# Designing an antibody Fv against a SpoVT-AbrB protein

The target is a SpoVT-AbrB domain-containing protein from Fictibacillus.

Target sequence: MKIEINKKYCNEKGYFYLPAVWREEFSLQSGQAVQFLVDGENIMISKNQNKPKKRIIGKRGMLTIPHHIRMKLNHKLYRIFILQMEEKILLTPIL

Starting Fv, numbered sequentially along each chain: VH: EVQLVESGGGLIQPGGSLRLSCAASGLTLDDAAMSWVRQAPGKGLEWVSVLRRSGRKFYAGSVKGRFTISRDNSKNTLYLQMNSLRAEDTAVYYCARYDSLYDKVVWGQGTTVTVSS VL: DIQMTQSPSSLSASVGDRVTITCRASQSIGIFLNWYQQKPGKAPKLLIYAANKLQSGVPSRFSGSGSGTDFTLTISSLQPEDFATYYCQQYRLFGVYTFGPGTKVDIK

The predicted pose of the binder on its target:
Amino acid sequence: MKIEINKKYCNEKGYFYLPAVWREEFSLQSGQAVQFLVDGENIMISKNQNKPKKRIIGKRGMLTIPHHIRMKLNHKLYRIFILQMEEKILLTPIL
Amino acid sequence: EVQLVESGGGLIQPGGSLRLSCAASGLTLDDAAMSWVRQAPGKGLEWVSVLRRSGRKFYAGSVKGRFTISRDNSKNTLYLQMNSLRAEDTAVYYCARYDSLYDKVVWGQGTTVTVSS
Amino acid sequence: DIQMTQSPSSLSASVGDRVTITCRASQSIGIFLNWYQQKPGKAPKLLIYAANKLQSGVPSRFSGSGSGTDFTLTISSLQPEDFATYYCQQYRLFGVYTFGPGTKVDIK
């Protein structure tokens, strides 16, 4: 089921930190690659599986949103949800 | 409509093998977390196995080494290969799909496995 | 491994009664707990997720509370259709989704 973490993604900053527990749960340590899917106003993030559109997780779990995705986003703040069973991260806009 | 339909249950002798299928319609399994859950007659629910989106597989201790969970994405079907069956494996076997985006768990109707001489 | 227990194992109650069922985990699972209802011959039905979130279509007389190791399912006014077995399930640990042993709710 989806779990909201106690931090927001600010599109003006372009990054957020994935908490250590979820990095361990999803095998997303520093240096691991993630992939992005834009679905309407939402962003879905998961471990990269042979997709060309990817980013590398930085130190302390920093996830940087690609510029071409940031340009598609119409909102400043996004809620961060963990889809634990699917091993995905969902960003949804705060209206 | 989202549906999961189990099949492949039946009567089998101890030591035998059986493969259960769980066919999905109205959704794809290729990006899903899938599970097998069983219920012996008159008993509670027992988690059997899970296949994570990553392809990682986990098993209850009672079935580890004997059961294998797998998925065929081209057929949109989950499998449970059950080997070295024992009388205590007698149960209704359910498949379940976890959908965290919509906060749902989709269950099949179950298929009955009976292991007896 | 996380062991799950439920209390009571069974109970008898009348229509209109307030029913409380508890679930305990052997170690902290945060809020990662589901409650299911199961009627004879049917697949389980999800009632509560994330310890206290009501599933769509579930009557508001059902509620969940707790976090960490101790959790409660409450039925504020028992209805005839609520006679069933209730299971908790933890989903905190990676790859293990352990069920509690169940609580049977019977008509008195």
């Amino acid at each position: 089921m989806k779990i909201e973490i106690n931090k927001k993604y600010c599109n003006e900053k372009g990054y957020f930190y994935l908490p250590a527990v979820w990095r361990e749960e999803f095998s997303l340590q520093s240096g691991q690659a993630v992939q992005f899917l834009v679905d309407g106003e939402n962003i879905m993030i998961s471990k990269n599986q042979n997709k060309p559109k990817k980013r590398i997780i930085g130190k302390r779990g920093m996830l940087t949103i690609p510029h071409h995705i940031r340009m598609k986003l119409n909102h400043k703040l996004y809620r961060i949800f963990i889809l634990q069973m699917e091993e995905k991260i969902l960003l949804t806009p705060i209206l | 409509e989202v549906q999961l339909v189990e099949s492949g249950g039946g009567l089998i002798q101890p030591g035998g093998s059986l493969r259960l299928s769980c066919a999905a319609s109205g959704l794809t399994l290729d990006d899903a977390a899938m599970s097998w859950v069983r219920q012996a007659p008159g008993k509670g629910l027992e988690w059997v196995s899970v296949l994570r989106r990553s392809g990682r597989k986990f098993y209850a201790g009672s079935v580890k080494g004997r059961f294998t969970i797998s998925r065929d994405n081209s057929k949109n079907t989950l499998y449970l290969q059950m080997n070295s069956l024992r009388a205590e494996d007698t149960a209704v076997y359910y498949c379940a799909r976890y959908d965290s985006l919509y906060d749902k768990v989709v269950w099949g109707q179950g298929t009955t496995v009976t292991v007896s001489s | 491994d996380i062991q799950m227990t439920q209390s009571p194992s069974s109970l008898s109650a009348s229509v209109g009664d307030r029913v409380t069922i508890t679930c305990r985990a052997s170690q902290s699972i945060g809020i990662f707990l589901n409650w299911y209802q199961q009627k004879p011959g049917k697949a389980p039905k999800l009632l509560i997720y994330a310890a206290n979130k009501l599933q769509s279509g579930v009557p508001s007389r059902f509620s969940g509370s707790g976090s960490g190791t101790d959790f409660t399912l409450t039925i504020s006014s028992l209805q005839p259709e609520d006679f069933a077995t209730y299971y908790c399930q933890q989903y905190r640990l990676f790859g293990v989704y352990t069920f509690g042993p169940g609580t049977k709710v019977d008509i008195k």

All structures and outcomes here are computational predictions, not measurements.

## Trial 1

With VH Ala33 to Gly, VH Arg53 to Tyr and VL Tyr49 to Gln, predicted affinity holds steady. VH Tyr53 hydrogen-bonds to target Gln49 and, backbone to backbone, to target Met85. However, VH Gly33 and VL Gln49 only graze target Met85 and Met1, respectively, and VH Asp31 loses its salt bridge to target Lys88. Gains and losses seem to cancel, and the starting design remains the baseline.

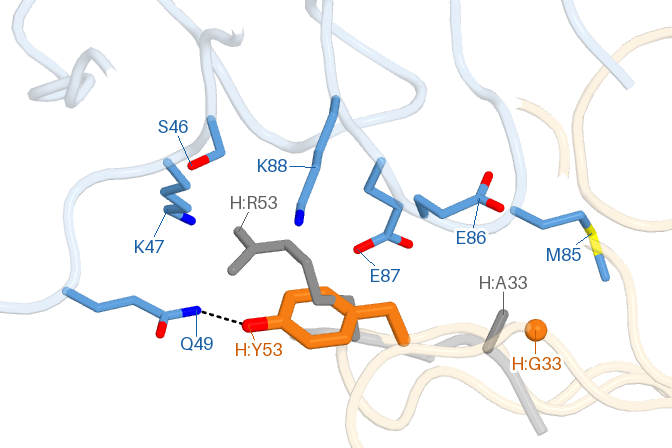
VH Arg53 to Tyr and Ala33 to Gly near target Gln49, Met85 and Glu86, with old side chains gray, new ones orange and target residues blue. In every panel, a dashed line is a polar contact in that particular model; only those that persist from model to model count as bonds in the text.

## Trial 2

Given VH Arg53 to Leu, Asp99 to Gly and Leu101 to Trp, the binder is expected to fall far below the baseline. No reliable pose emerges to explain why. Glycine removes an acid near target Glu86, but it may also loosen CDR-H3, the third VH binding loop.

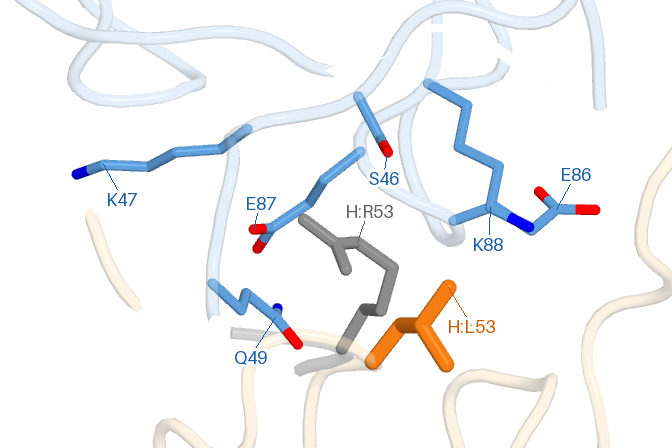
VH Arg53 to Leu near target Glu86, Glu87 and Lys88.

## Trial 3

The model says VH Ser100 to Phe, VH Leu101 to Val and VL Tyr91 to Leu greatly weaken the interface, leaving the pose uncertain. In the baseline, the small VH Ser100 hydrogen-bonds with target Met1, Lys2 and Glu86. A phenyl ring may not fit such close, polar quarters.

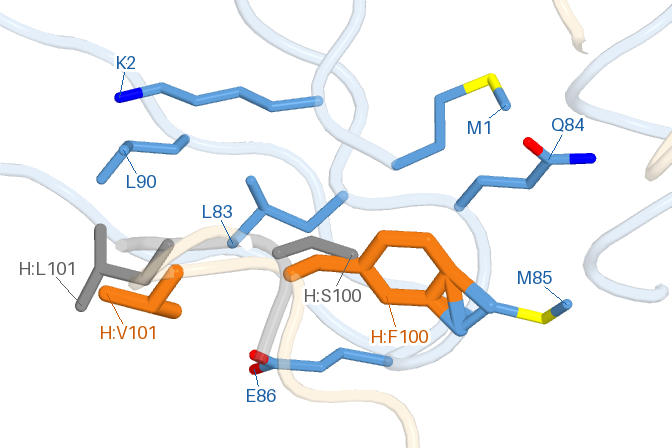
VH Ser100 to Phe and Leu101 to Val near target Met1, Lys2 and Glu86.

## Trial 4

For the variant with VH Arg53 to Tyr, Asp99 to Arg and Asp103 to Phe, predicted affinity declines sharply. Phenylalanine cannot keep the salt bridge from VH Asp103 to target Lys2, but without a dependable structure the cause stays open.

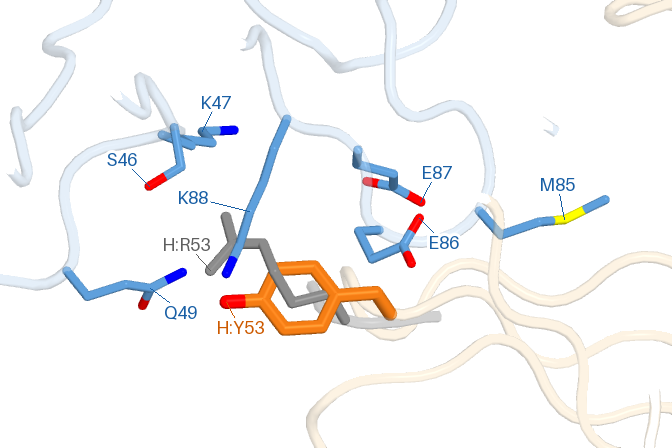
VH Arg53 to Tyr near target Gln49, Met85 and Glu86.

## Trial 5

With VH Leu101 to Gly and Asp103 to Asn included, the binder is predicted to trail the baseline badly. The original residues hold target Lys2 through hydrogen bonds and a salt bridge. Added flexibility or lost charge could undo that grip, though the variant cannot be placed reliably.

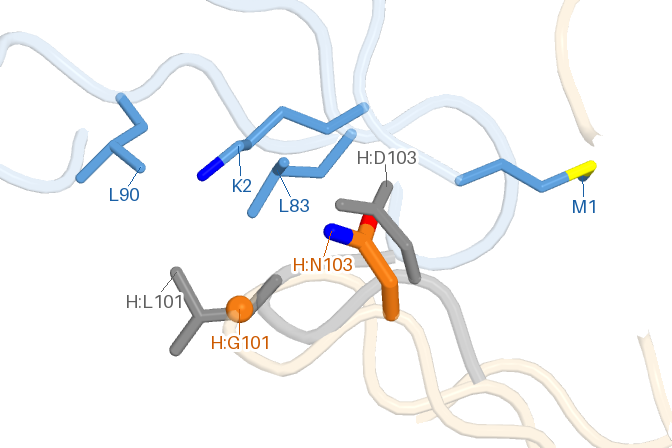
VH Leu101 to Gly and Asp103 to Asn near target Met1, Lys2 and Leu83.

## Trial 6

In the model, VL Phe32 to Leu and Gly95 to Arg strengthen the interface. Where glycine has no lasting contact, VL Arg95 forms a salt bridge with target Glu25. VL Leu32 still rests against target Ile3 but gives up the ring's contact with target Trp22. The new charge pair plausibly outweighs that loss, and both mutations enter the baseline.

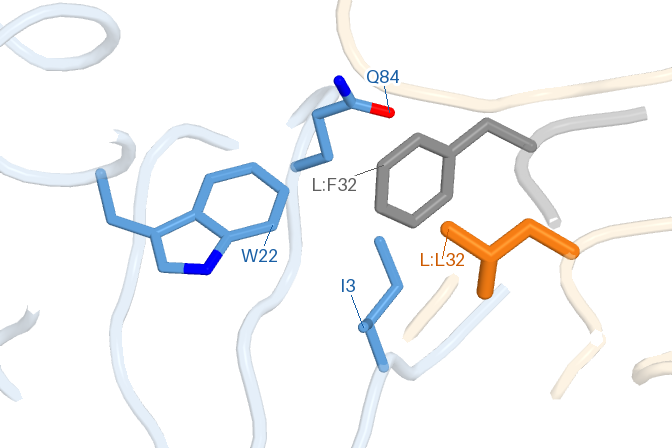
VL Phe32 to Leu near target Ile3, Trp22 and Gln84.

## Trial 7

With VL Tyr49 to Asn and Tyr91 to Phe, computed affinity stays about level. The shorter VL Asn49 largely lets go of target Met1. VL Phe91 keeps touching that methionine, trades target Ile3 for Met85, and hydrogen-bonds through its backbone to target Gln84. This looks like an even exchange, and the baseline stands.

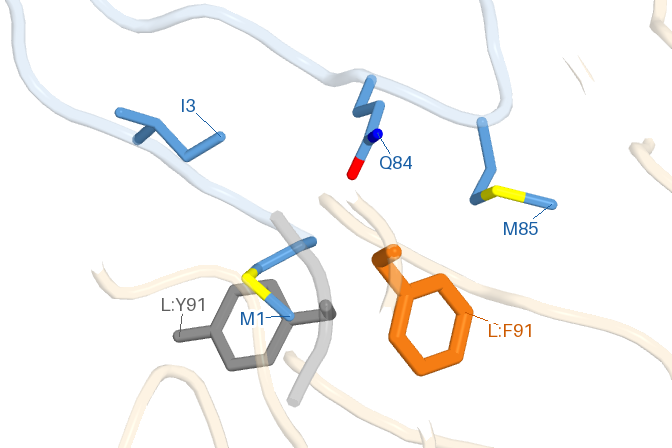
VL Tyr91 to Phe near target Met1, Ile3, Gln84 and Met85.

## Trial 8

Carrying VH Ser54 to Pro, Tyr98 to Glu and Asp103 to Asn, the design is expected to outbind the baseline, and replaces it. VH Glu98 keeps the tyrosine's contact with target Met85 and also reaches target Met1, hydrogen-bonding to its backbone. That may offset the hydrogen bonding to target Glu87 lost with VH Ser54.

VH Asn103 drops the salt bridge to target Lys2 but still bonds to its backbone. The charge thus seems dispensable here, which casts suspicion on the glycine in trial 5.

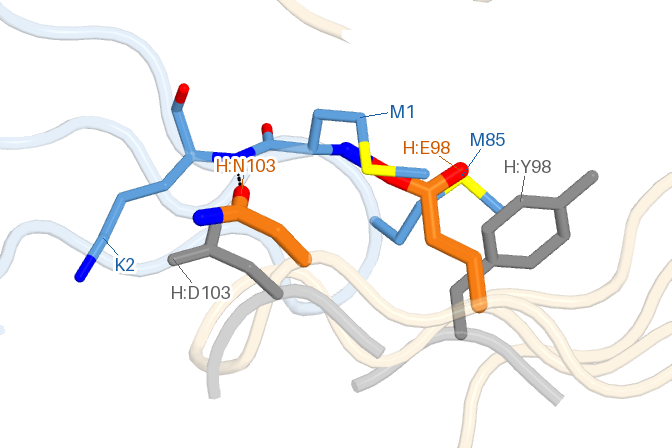
VH Tyr98 to Glu and Asp103 to Asn near target Met1, Lys2 and Met85.

## Trial 9

The model says VH Asp99 to Ser and Leu101 to Tyr strengthen the interface. Serine replaces a likely repulsion between VH Asp99 and target Glu86 with a hydrogen bond. Where the leucine rests only on target Leu83, VH Tyr101 spreads across the hydrophobic patch of target Met44, Leu83 and Leu90, while its backbone bonds to target Lys2 and Glu86. Either change could explain the gain, and both are kept.

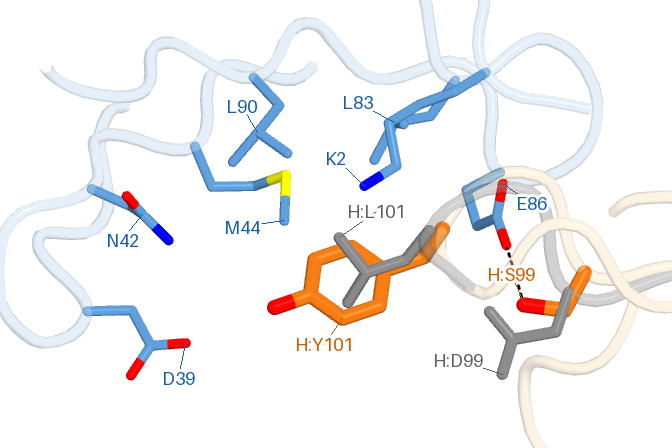
VH Leu101 to Tyr and Asp99 to Ser near target Met44, Leu83, Glu86 and Leu90.

## Trial 10

For VH Arg56 to Gln with Tyr101 to Arg, predicted affinity drops steeply. VH Arg101 finds a salt bridge with target Asp39 but abandons target Met44 and Leu90. VH Gln56 manages only hydrogen bonding to target Glu87, losing the arginine's salt bridge there and its bonds to target Glu25 and Ser27. The new charge pair apparently cannot repay those losses.

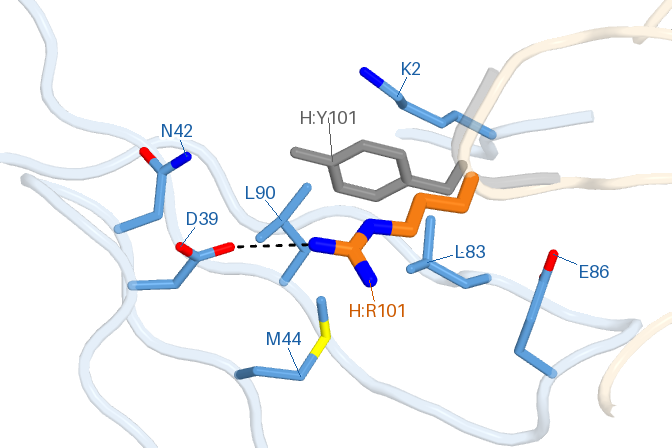
VH Tyr101 to Arg near target Asp39, Met44, Leu83 and Leu90.

## Trial 11

With VH Arg53 to Lys, VH Ser99 to Val and VL Arg92 to Gly, the binder is expected to underperform the baseline. VH Lys53 touches target Glu87 without the arginine's salt bridge, and VH Val99 lacks a hydroxyl to offer target Glu86. VL position 92 is peripheral before and after, so the VH losses seem the likelier cause.

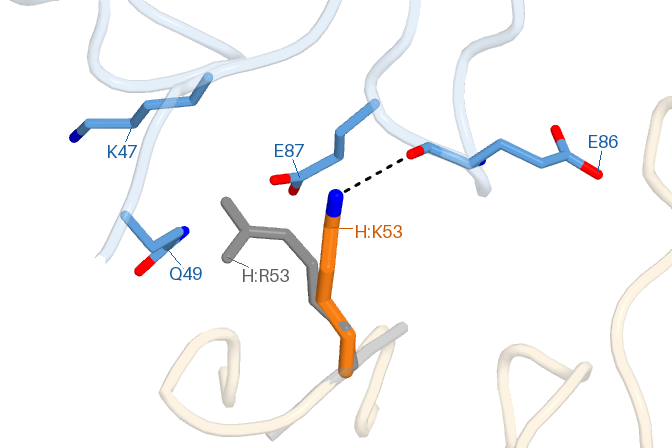
VH Arg53 to Lys near target Glu86 and Glu87.

## Trial 12

As modelled, VH Ala33 to Gly, VL Arg92 to Phe and VL Phe94 to Pro strengthen the interface, and all join the baseline. VL Pro94 nestles against target Val21, Trp22 and Glu25, whereas the phenylalanine reaches only the glutamate. The compact ring may suit this helix better. VH Gly33 recedes from target Met85 as VH Val50 gains contact with it, and VL Phe92 has no persistent partner on the target.

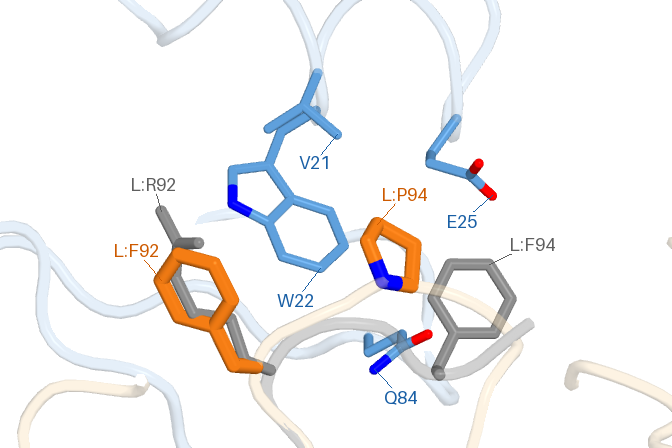
VL Phe94 to Pro and Arg92 to Phe near target Val21, Trp22 and Glu25, with the old binder overlaid on the new pose.

## Trial 13

For the variant with VH Ser100 to Trp, Tyr101 to Met and Lys104 to Val, computed affinity plunges, and no trustworthy pose remains. As in trial 3, a bulky ring replaces VH Ser100, perhaps pushing the loop backbone away from target Lys2 and Glu86. Losing the tyrosine's broad packing may add to the damage.

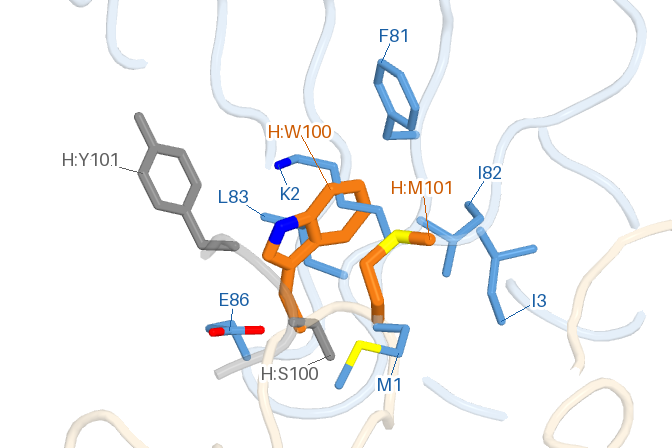
VH Ser100 to Trp and Tyr101 to Met near target Met1, Lys2 and Leu83, with the variant overlaid on the baseline pose.

## Trial 14

Given VH Arg52 to Tyr, VH Tyr101 to Val and VL Pro94 to Leu, the binder is predicted to lag far behind the baseline. VH Tyr52 touches target Met85 but forfeits the arginine's salt bridges to target Glu25 and Glu87. VH Val101 no longer reaches the hydrophobic patch, and VL Leu94 leaves the helix around target Trp22 for target Gln84. Any of these losses could matter.

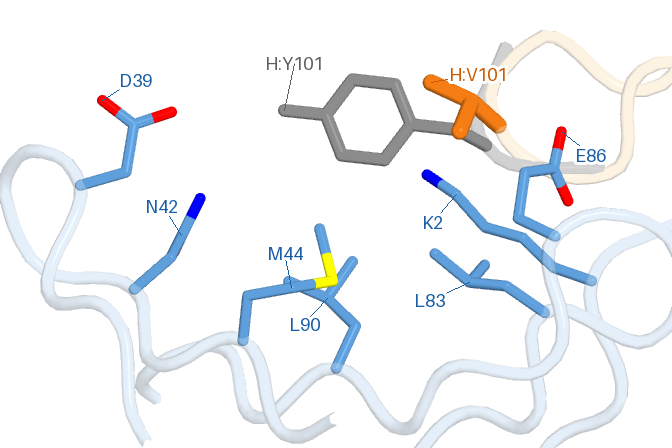
VH Tyr101 to Val near target Met44, Leu83, Glu86 and Leu90.

## Trial 15

The model says VH Asp31 to Asn and VL Tyr91 to Trp weaken the interface. VH position 31 only brushes target Glu86 either way. VL Trp91 keeps target Met1 and Ile3 and adds target Gln84, but VL Pro94 and Arg95 lose packing against target Trp22 and Glu25, respectively. The larger ring may displace its own loop.

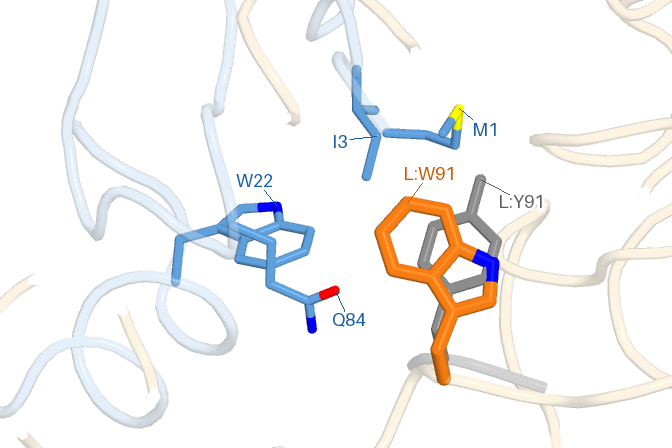
VL Tyr91 to Trp near target Met1, Ile3, Trp22 and Gln84, with the old binder overlaid on the new pose.

## What this target wants

The best design comes from trial 12 and is predicted to bind far better than the start. It carries the mutations of trials 6, 8, 9 and 12.

Final sequence: VH: EVQLVESGGGLIQPGGSLRLSCAASGLTLDDAGMSWVRQAPGKGLEWVSVLRRPGRKFYAGSVKGRFTISRDNSKNTLYLQMNSLRAEDTAVYYCARESSYYNKVVWGQGTTVTVSS VL: DIQMTQSPSSLSASVGDRVTITCRASQSIGILLNWYQQKPGKAPKLLIYAANKLQSGVPSRFSGSGSGTDFTLTISSLQPEDFATYYCQQYFLPRVYTFGPGTKVDIK

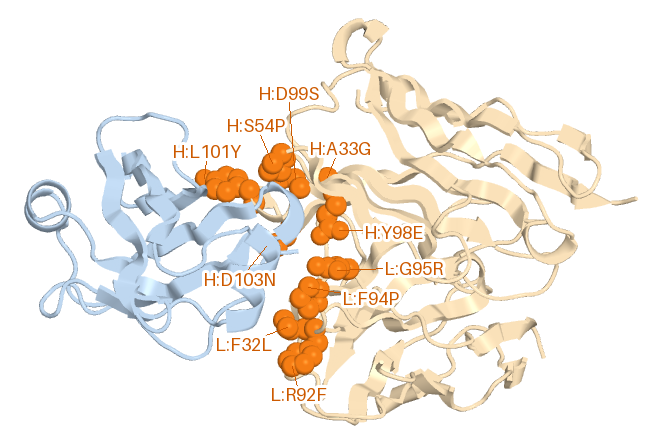
The final complex, with the target pale blue, the binder pale orange and side chains that differ from the start as orange spheres.

Because mutations always come in groups, individual preferences are inferences. The predictions favor a CDR-H3 lying close against the target's N-terminus and its Leu83 to Glu86 stretch. That means hydrogen-bonding side chains at VH Glu98 and Asn103, small polar serines at VH 99 and 100, and tyrosine at VH 101 covering target Met44, Leu83 and Leu90.

Around that core, they favor arginines at VH 52, VH 56 and VL 95, facing the acidic surface formed by target Glu25 and Glu87. A compact proline at VL 94 suits target Val21 and Trp22, while VL 91 appears to accept tyrosine or phenylalanine.

The predictions argue against bulky rings at VH 100, tryptophan at VL 91, an acid at VH 99 beside target Glu86, and giving up either VH Tyr101 or the salt-bridging arginines.